# Side-chain changes in a nanobody against a cold-shock protein

The target is a cold-shock protein from Actinomycetota.

Target sequence: MESGVVKWFNPEKGFGFIERESGGDVFVHFSDIKADGYRTLNEGEAVQFDVVEGDRGPKATNVTRQV

Starting nanobody, numbered sequentially along the chain: QVQLVESGGGLVQAGDSLRLSCAASGRTSNIVADGWFRQALGKEREFVAVIAWDDGSTYYTDSVKGRFTISRDNAKNTVYLQMNSLKPEDTAVYYCARLVNLSGSGESASDYEFYWGQGTQVTVSS

Predicted structure:
Amino acid sequence: MESGVVKWFNPEKGFGFIERESGGDVFVHFSDIKADGYRTLNEGEAVQFDVVEGDRGPKATNVTRQV
Amino acid sequence: QVQLVESGGGLVQAGDSLRLSCAASGRTSNIVADGWFRQALGKEREFVAVIAWDDGSTYYTDSVKGRFTISRDNAKNTVYLQMNSLKPEDTAVYYCARLVNLSGSGESASDYEFYWGQGTQVTVSS
């Protein structure tokens, strides 16, 4: 579980990037956002997430907003 | 499969400009976006800029806004990064990336795959 801040997210395209507190940026897809309602994120929003490392780079999973 | 080849890197002085090019070959369908990332020595790879394939929307990391411009020439299958007012903190290996939706549906993150170039070094001296 890591913390970070949403760099940007396009709700129409369904993806964006999160700035990791540990450094670097990670891809996020809307399907990995845990929300009761609409699965979107806002620029500058604080989030918690897991990172899955793959051959083609890291992806964020289990993304939740911090309140 | 997608092949990406970057060019245009080099050693420049602070305040100079450089233009990076990324020539793409291979897959020409289900492209979502093209972009640039960079990795400075001892740091993690960070997002720099992206241009969406469908409408040309662009996004930039805050530290480069107003200085860098991403563009695409579809006829040449080439993506550019125009870097103006370069600073020493811009020193990094710059990677071209292409995001592809393998299934065409876009419903799952596993449908999305990045393809990366080999990288081109940009060094900005003070």

Every structure and outcome described here is computed, and none is measured.

## Ser108→Leu

The predicted outcome of Ser108→Leu is a loss in binding. Ser108, in the binder's CDR3, only grazes the target's His29 and Ser31, whereas leucine settles against target Lys13, Gly14 and Phe30. Other contacts form too, but binder Arg45 loses its backbone hydrogen bond to target Asp25, and binder Gly106 its bond to His29. The added packing seems not to repay this disturbance, and the starting design remains the incumbent, the best so far.

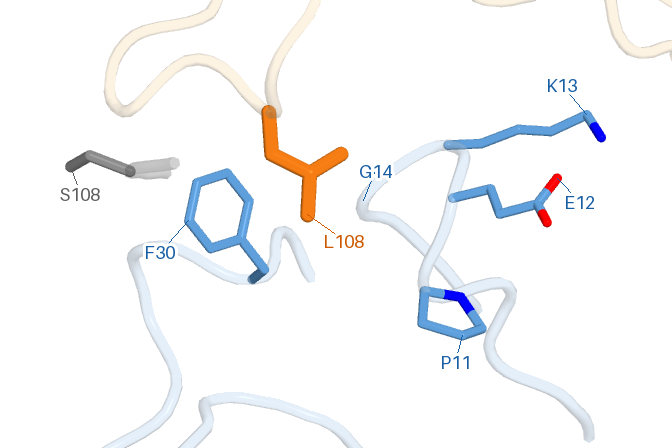
Ser108→Leu near target Lys13, Gly14 and Phe30, with the old binder laid onto the new pose, the old side chain gray, the new one orange and target residues blue. Throughout, dashed lines are the polar contacts of just the one model drawn; only those that persist from model to model count as bonds in the text.

## Ser57→Arg/Tyr59→Glu/Tyr115→Trp

Ser57→Arg/Tyr59→Glu/Tyr115→Trp is likely a major setback, and no reliable complex is modelled. In the incumbent's CDR2, Ser57 brushes target Lys13, while Tyr59 lies against target Trp8 and hydrogen-bonds to Asn10. In CDR3, Tyr115 rests on target Arg56. Arginine near a lysine, a carboxylate beside an aromatic ring or the bulkier tryptophan could each be responsible.

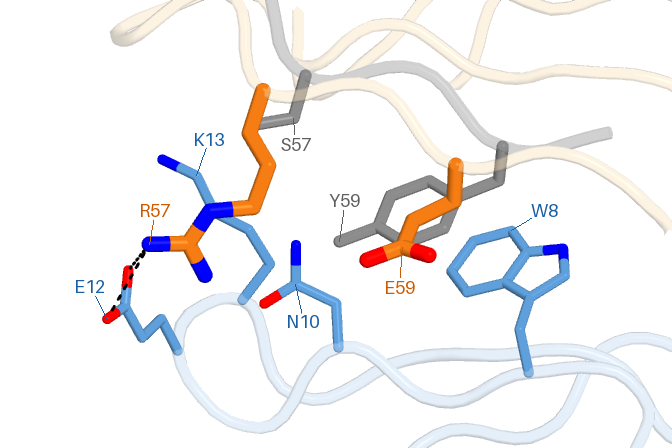
Tyr59→Glu and Ser57→Arg, with target Trp8, Asn10, Glu12 and Lys13.

## Ala52→Met

For Ala52→Met, the prediction is improved binding. Alanine at this CDR2 position reaches only target Lys13, while methionine extends to the rings of Trp8 and Phe15. Its flexible, nonpolar side chain plausibly covers aromatic surface that a methyl group leaves open. Binder Phe47 also trades contact with target Phe17 for Lys7. The variant becomes the incumbent.

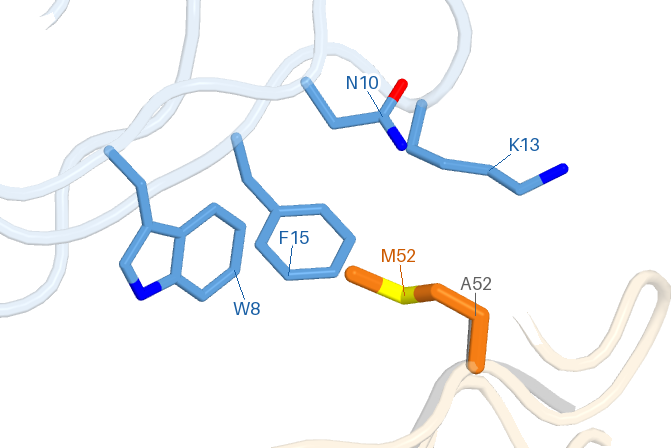
Ala52→Met, with target Trp8, Asn10, Lys13 and Phe15.

## Val50→Thr/Phe114→Lys

The Val50→Thr/Phe114→Lys variant is dropped, with far weaker predicted binding and no dependable pose. The binder's Val50, in CDR2, normally meets target Trp8, and its Phe114, in CDR3, lies against target Phe17 and Phe27. Both changes bring polar groups to aromatic surface, probably at a cost in desolvation, though their shares cannot be separated.

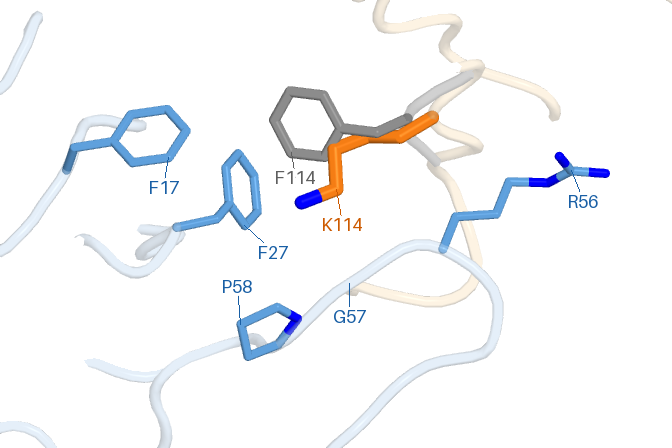
Phe114→Lys, with the variant laid onto the earlier design's pose, near target Phe17, Phe27 and Arg56.

## Val50→Ile/Tyr59→Val

Following Val50→Ile/Tyr59→Val, the binder is predicted to hold the target more strongly. Both CDR2 positions still touch target Trp8, and binder Met52 adds contact with Lys13. The gain comes despite losing the tyrosine's hydrogen bond to target Asn10 and a salt bridge from binder Lys65 to target Glu43. Branched aliphatic side chains may fit better around the tryptophan, but neither change can be credited alone. Both are carried forward.

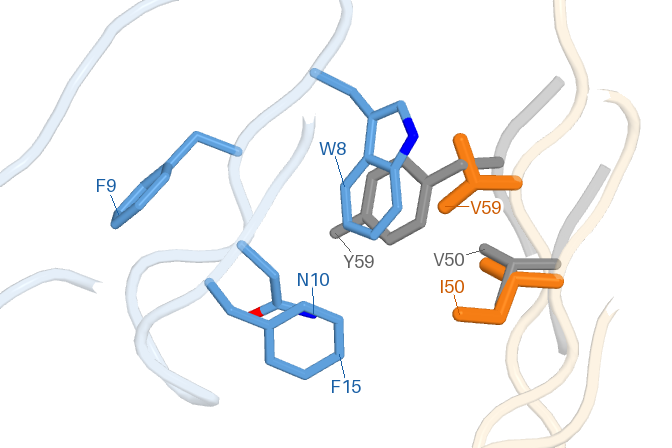
Tyr59→Val and Val50→Ile, with target Trp8, Phe9, Asn10 and Phe15.

## Ser29→Asp/Glu107→Gln

Ser29→Asp/Glu107→Gln against the incumbent is a predicted tie. Binder position 29, in CDR1, has no lasting target contact in either form. Position 107, in CDR3, skims the target's His29, Phe30 and Ser31 whether charged or neutral. Such peripheral sites appear tolerant, and the incumbent stays.

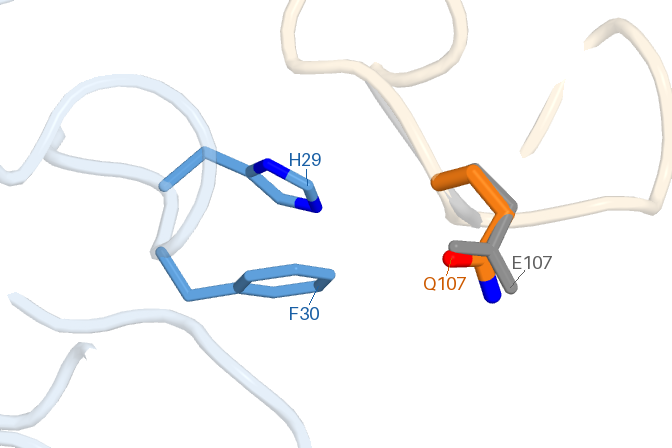
Glu107→Gln, with target His29 and Phe30.

## Asp55→Asn/Val59→Arg/Tyr115→Phe

The computed outcome of Asp55→Asn/Val59→Arg/Tyr115→Phe is a large loss. Neutralizing Asp55 in CDR2 removes its salt bridge to target Lys13. Arg59 still touches target Trp8, and Phe115 still touches Arg56, but binder Met52 loses its contact with Trp8. The missing charge pair and the disturbed packing are both plausible causes.

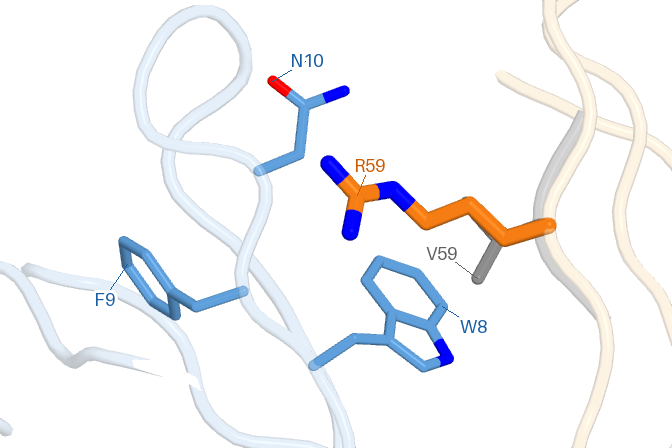
Val59→Arg, with target Trp8, Phe9 and Asn10.

## Val59→Ile/Ser110→Leu/Tyr112→Gly

Val59→Ile/Ser110→Leu/Tyr112→Gly is likely a severe setback. Tyr112, in CDR3, lies against target Phe27 and His29, with a backbone hydrogen bond to Lys59, whereas glycine scarcely reaches the two rings. Ile59 keeps contact with target Trp8, and Leu110 gains a backbone bond to His29, but binder Gly106 loses its own. The salt bridge from binder Asp55 also goes. Removing the tyrosine, which leaves a gap and a more flexible loop, is the likeliest explanation.

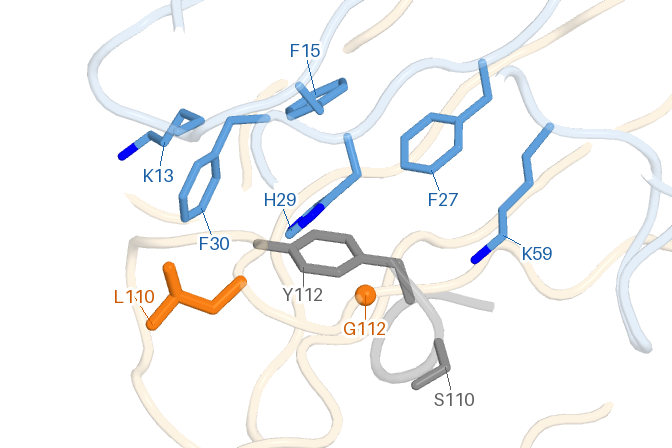
Tyr112→Gly and Ser110→Leu, with target Phe27, His29, Phe30 and Lys59.

## Ile50→Val/Ser108→Lys/Tyr115→His

For Ile50→Val/Ser108→Lys/Tyr115→His, the prediction is greatly weakened binding. Val50 still meets target Trp8, and Lys108 stays at the margin as serine did. Histidine makes only glancing contact with target Arg56, and the neighboring binder Trp116 no longer packs against that residue. An arginine lies favorably along a broad aromatic face, so the smaller ring may account for part of the loss.

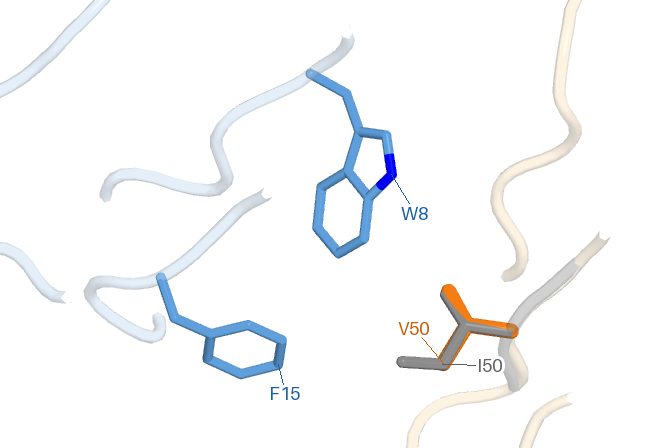
Ile50→Val, with target Trp8 and Phe15.

## Asp54→Glu/Ser108→His/Tyr115→Arg

The Asp54→Glu/Ser108→His/Tyr115→Arg variant is set aside, with much poorer predicted binding. Glu54, in CDR2, preserves the salt bridge to target Lys13, and His108 remains peripheral. Arg115, however, puts a positive charge beside target Arg56, and binder Trp116 again loses its packing there. Repulsion in place of aromatic contact is a reasonable suspect, although binder Met52 also slips off Lys13.

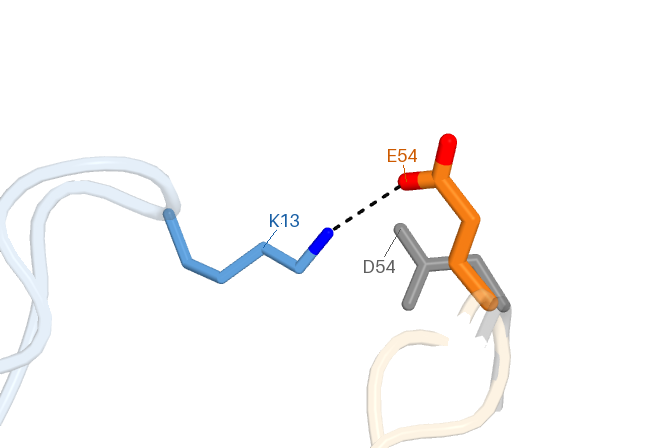
Asp54→Glu, with target Lys13.

## Glu107→Gln

Following Glu107→Gln alone, the binder is predicted to bind about as strongly as before. Glutamine makes the same faint contact with target His29, Phe30 and Ser31. The glutamate has no salt bridge to lose, which may be why removing its charge matters so little. The incumbent stays.

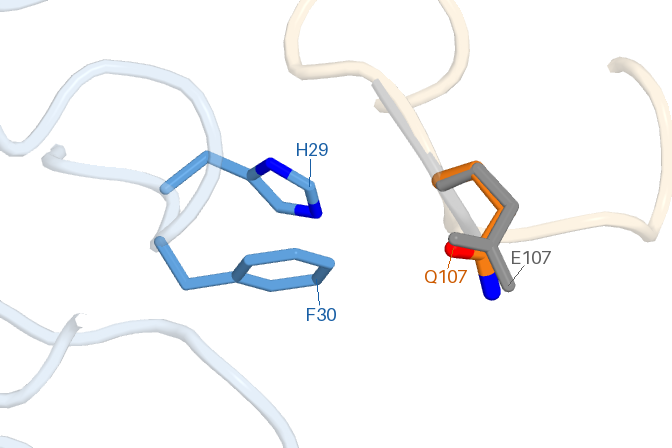
Glu107→Gln, with target His29 and Phe30.

## Phe114→Tyr

Phe114→Tyr against the incumbent gives a large predicted advantage to the incumbent. Adding only a hydroxyl to the ring that meets target Phe17 and Phe27 leaves no credible pose. This isolated change suggests a snug, nonpolar site with neither room nor a hydrogen-bonding partner for the extra group.

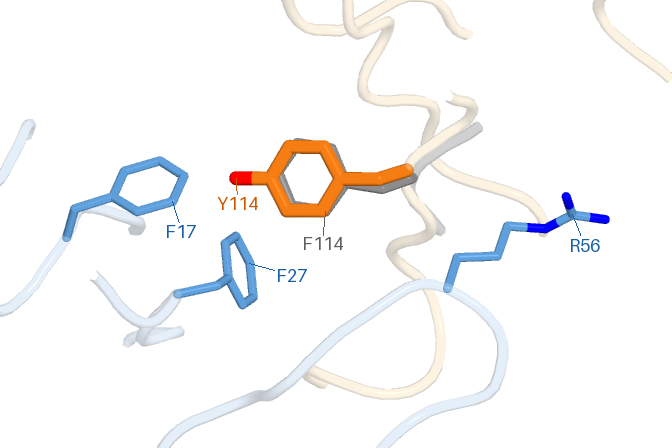
Phe114→Tyr, with target Phe17, Phe27 and Arg56.

## Met52→Ala/Glu107→Lys

The predicted outcome of Met52→Ala/Glu107→Lys is a loss. Alanine keeps contact with target Lys13 but gives up Trp8 and Phe15, while Lys107 stays on the fringe. The result mirrors the earlier gain from methionine and points to position 52, though the charge reversal may contribute.

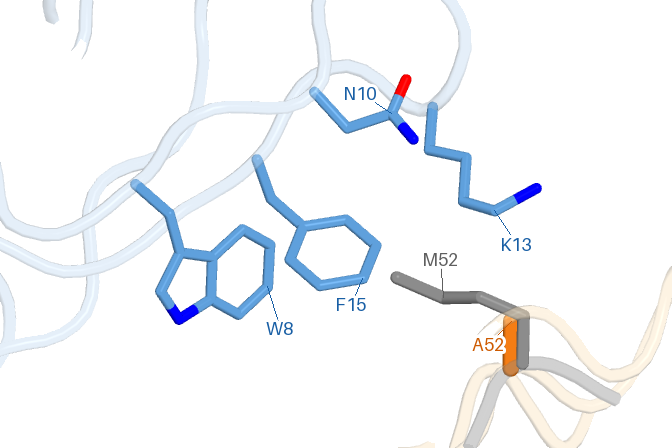
Met52→Ala, with target Trp8, Asn10, Lys13 and Phe15.

## Glu107→Gln/Ser108→Asn

Glu107→Gln/Ser108→Asn is likely a wash. Both CDR3 residues still hover near target His29 and Ser31 without engaging them firmly. Unlike leucine at position 108, the polar asparagine finds no new packing, and the incumbent is retained.

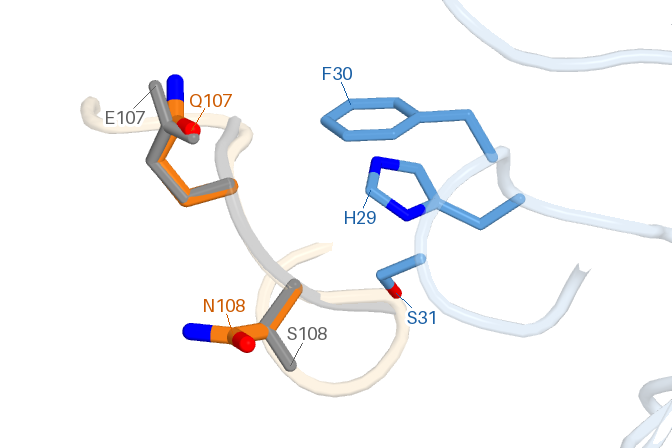
Glu107→Gln and Ser108→Asn, with target His29, Phe30 and Ser31.

## Asn101→Asp/Glu107→Gln/Ser108→Asn

For Asn101→Asp/Glu107→Gln/Ser108→Asn, the prediction is improved binding. This variant differs from the preceding one only by Asp101, which implicates that change, at least alongside the other two. Yet this CDR3 position has no persistent target contact before or after, and positions 107 and 108 remain marginal, so the contacts do not explain the gain. All three changes pass into the new incumbent.

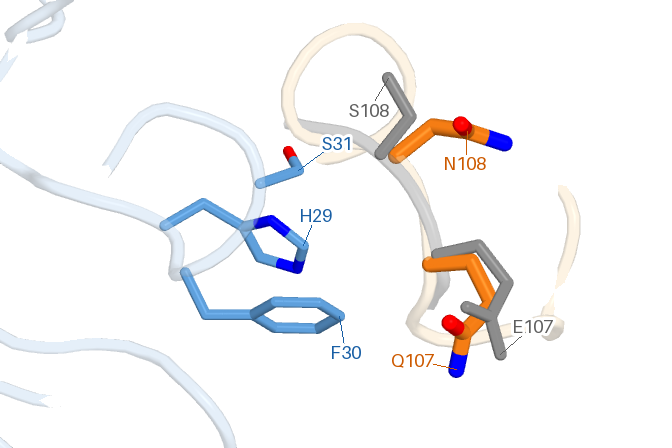
Glu107→Gln and Ser108→Asn, with target His29, Phe30 and Ser31.

## Leu99→Phe

The Leu99→Phe variant is predicted to bind less well and is not kept. Either side chain at this CDR3 position contacts target Phe15 and Phe27, but with phenylalanine, binder Phe47 loses contact with target Phe17. The larger, flat ring may hold neighboring surfaces apart, so an aromatic target patch does not always favor an aromatic partner.

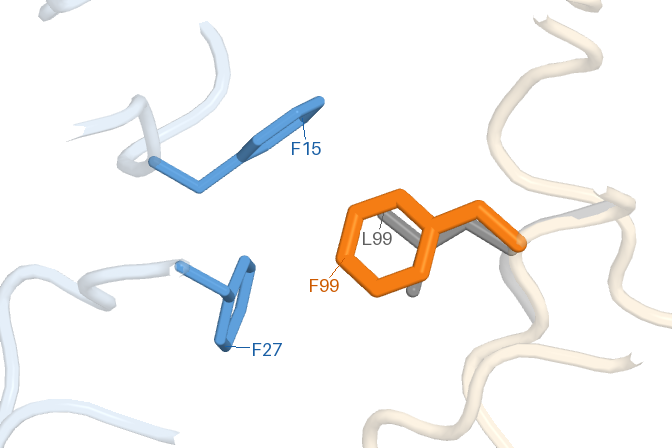
Leu99→Phe, with target Phe15 and Phe27.

## Val32→Leu/Phe114→Leu

Following Val32→Leu/Phe114→Leu, the binder is expected to bind far more weakly. Position 32, in CDR1, loses target Phe15, and Leu114 keeps Phe17 but no longer reaches Phe27. Binder Tyr112 and Glu113 gain contacts, while Met52 and Asp55 let go of target Lys13. Both changes preserve hydrophobic character, which suggests that shape matters at one or both sites.

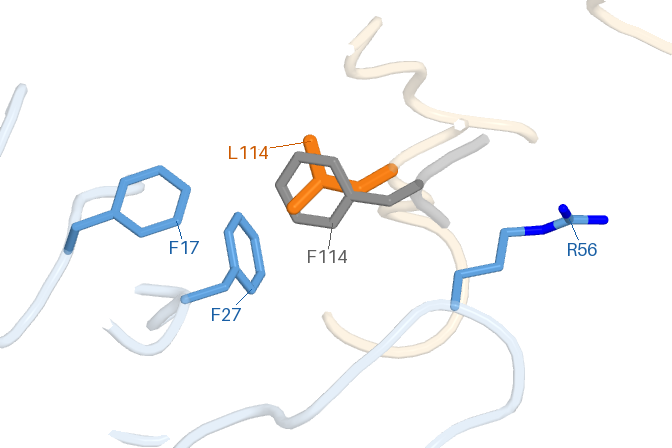
Phe114→Leu, with target Phe17, Phe27 and Arg56.

## Leu99→Gln/Ala109→Tyr

Leu99→Gln/Ala109→Tyr against the incumbent strongly favors the incumbent in the predictions, and the variant has no trustworthy pose. Glutamine places an amide where leucine meets target Phe15 and Phe27. Ala109, in CDR3, nestles against target His29 and makes backbone hydrogen bonds to His29, Ser31 and Lys59, an arrangement that a bulky ring could disrupt. Either change might be at fault.

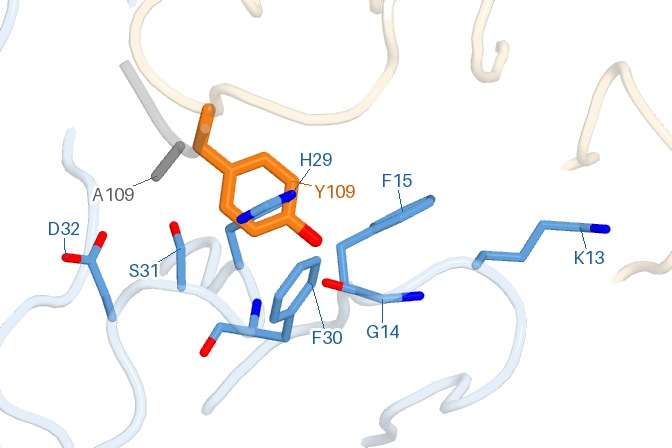
Ala109→Tyr, with the variant laid onto the earlier design's pose, near target Phe15, His29, Phe30 and Ser31.

## Gln107→Asn/Ala109→Tyr/Tyr112→Glu

The computed outcome of Gln107→Asn/Ala109→Tyr/Tyr112→Glu is a large loss. Tyr109 reaches target Glu12 and Lys13 and keeps the backbone bond to His29, but not those to Ser31 and Lys59. Glu112 hydrogen-bonds to His29 yet abandons Phe27 and Lys59, and Asn107 drifts out of contact. Binder Met52 and Asp55 also lose target Lys13. The new contacts apparently cannot replace the loop's original fit.

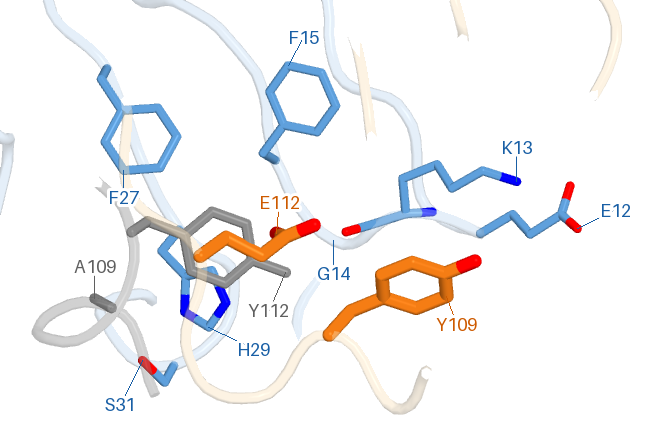
Tyr112→Glu and Ala109→Tyr, with target Glu12, Lys13, Phe27, His29 and Ser31.

## The resulting design

The best design carries Val50→Ile/Ala52→Met/Tyr59→Val/Asn101→Asp/Glu107→Gln/Ser108→Asn. It is predicted to bind far better than the starting nanobody, with a confidently modelled interface.

Final sequence: QVQLVESGGGLVQAGDSLRLSCAASGRTSNIVADGWFRQALGKEREFVAIIMWDDGSTVYTDSVKGRFTISRDNAKNTVYLQMNSLKPEDTAVYYCARLVDLSGSGQNASDYEFYWGQGTQVTVSS

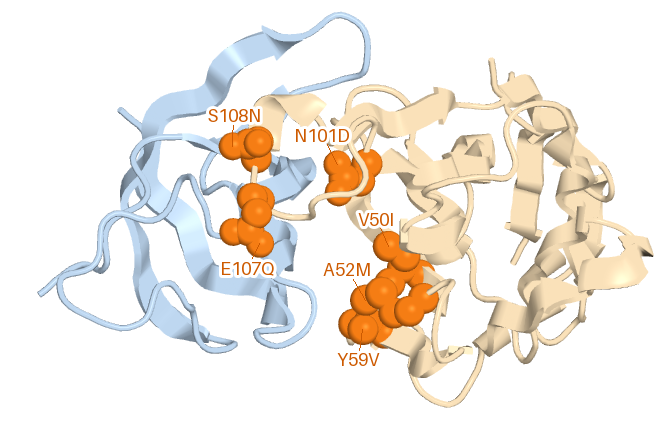
The whole final complex, with the target pale blue, the binder pale orange and the side chains that differ from the start as orange spheres.

## What the target wants from a binder

The predictions favor closely fitted nonpolar side chains over the target's strand residues Trp8, Phe15, Phe17 and Phe27. The binder's Ile50, Met52 and Val59 surround Trp8, with the clearest evidence for methionine. Its Val32 meets Phe15, Leu99 spans Phe15 and Phe27, and Phe114 spans Phe17 and Phe27. Framework Phe37 and Phe47, never varied, also cover Phe17.

Around this core, the predictions favor acidic binder residues at 54 and 55 facing target Lys13, a small Ala109 whose backbone can bond near target His29, Tyr112 against Phe27 and His29, and Tyr115 beside Arg56. These preferences are less certain because they rest on combined changes. Binder position 107 accepts glutamate or glutamine, position 108 serine or asparagine, and Asp101 appears to help without a visible contact.

The changes to avoid are a hydroxyl or other departure from phenylalanine at 114, a ring at 99, leucine at 108 and, more tentatively, bulk at 109, loss of the ring at 112 or positive charge facing target Arg56. A new contact is not enough in itself, since several variants gain one while disturbing others and are predicted to bind worse.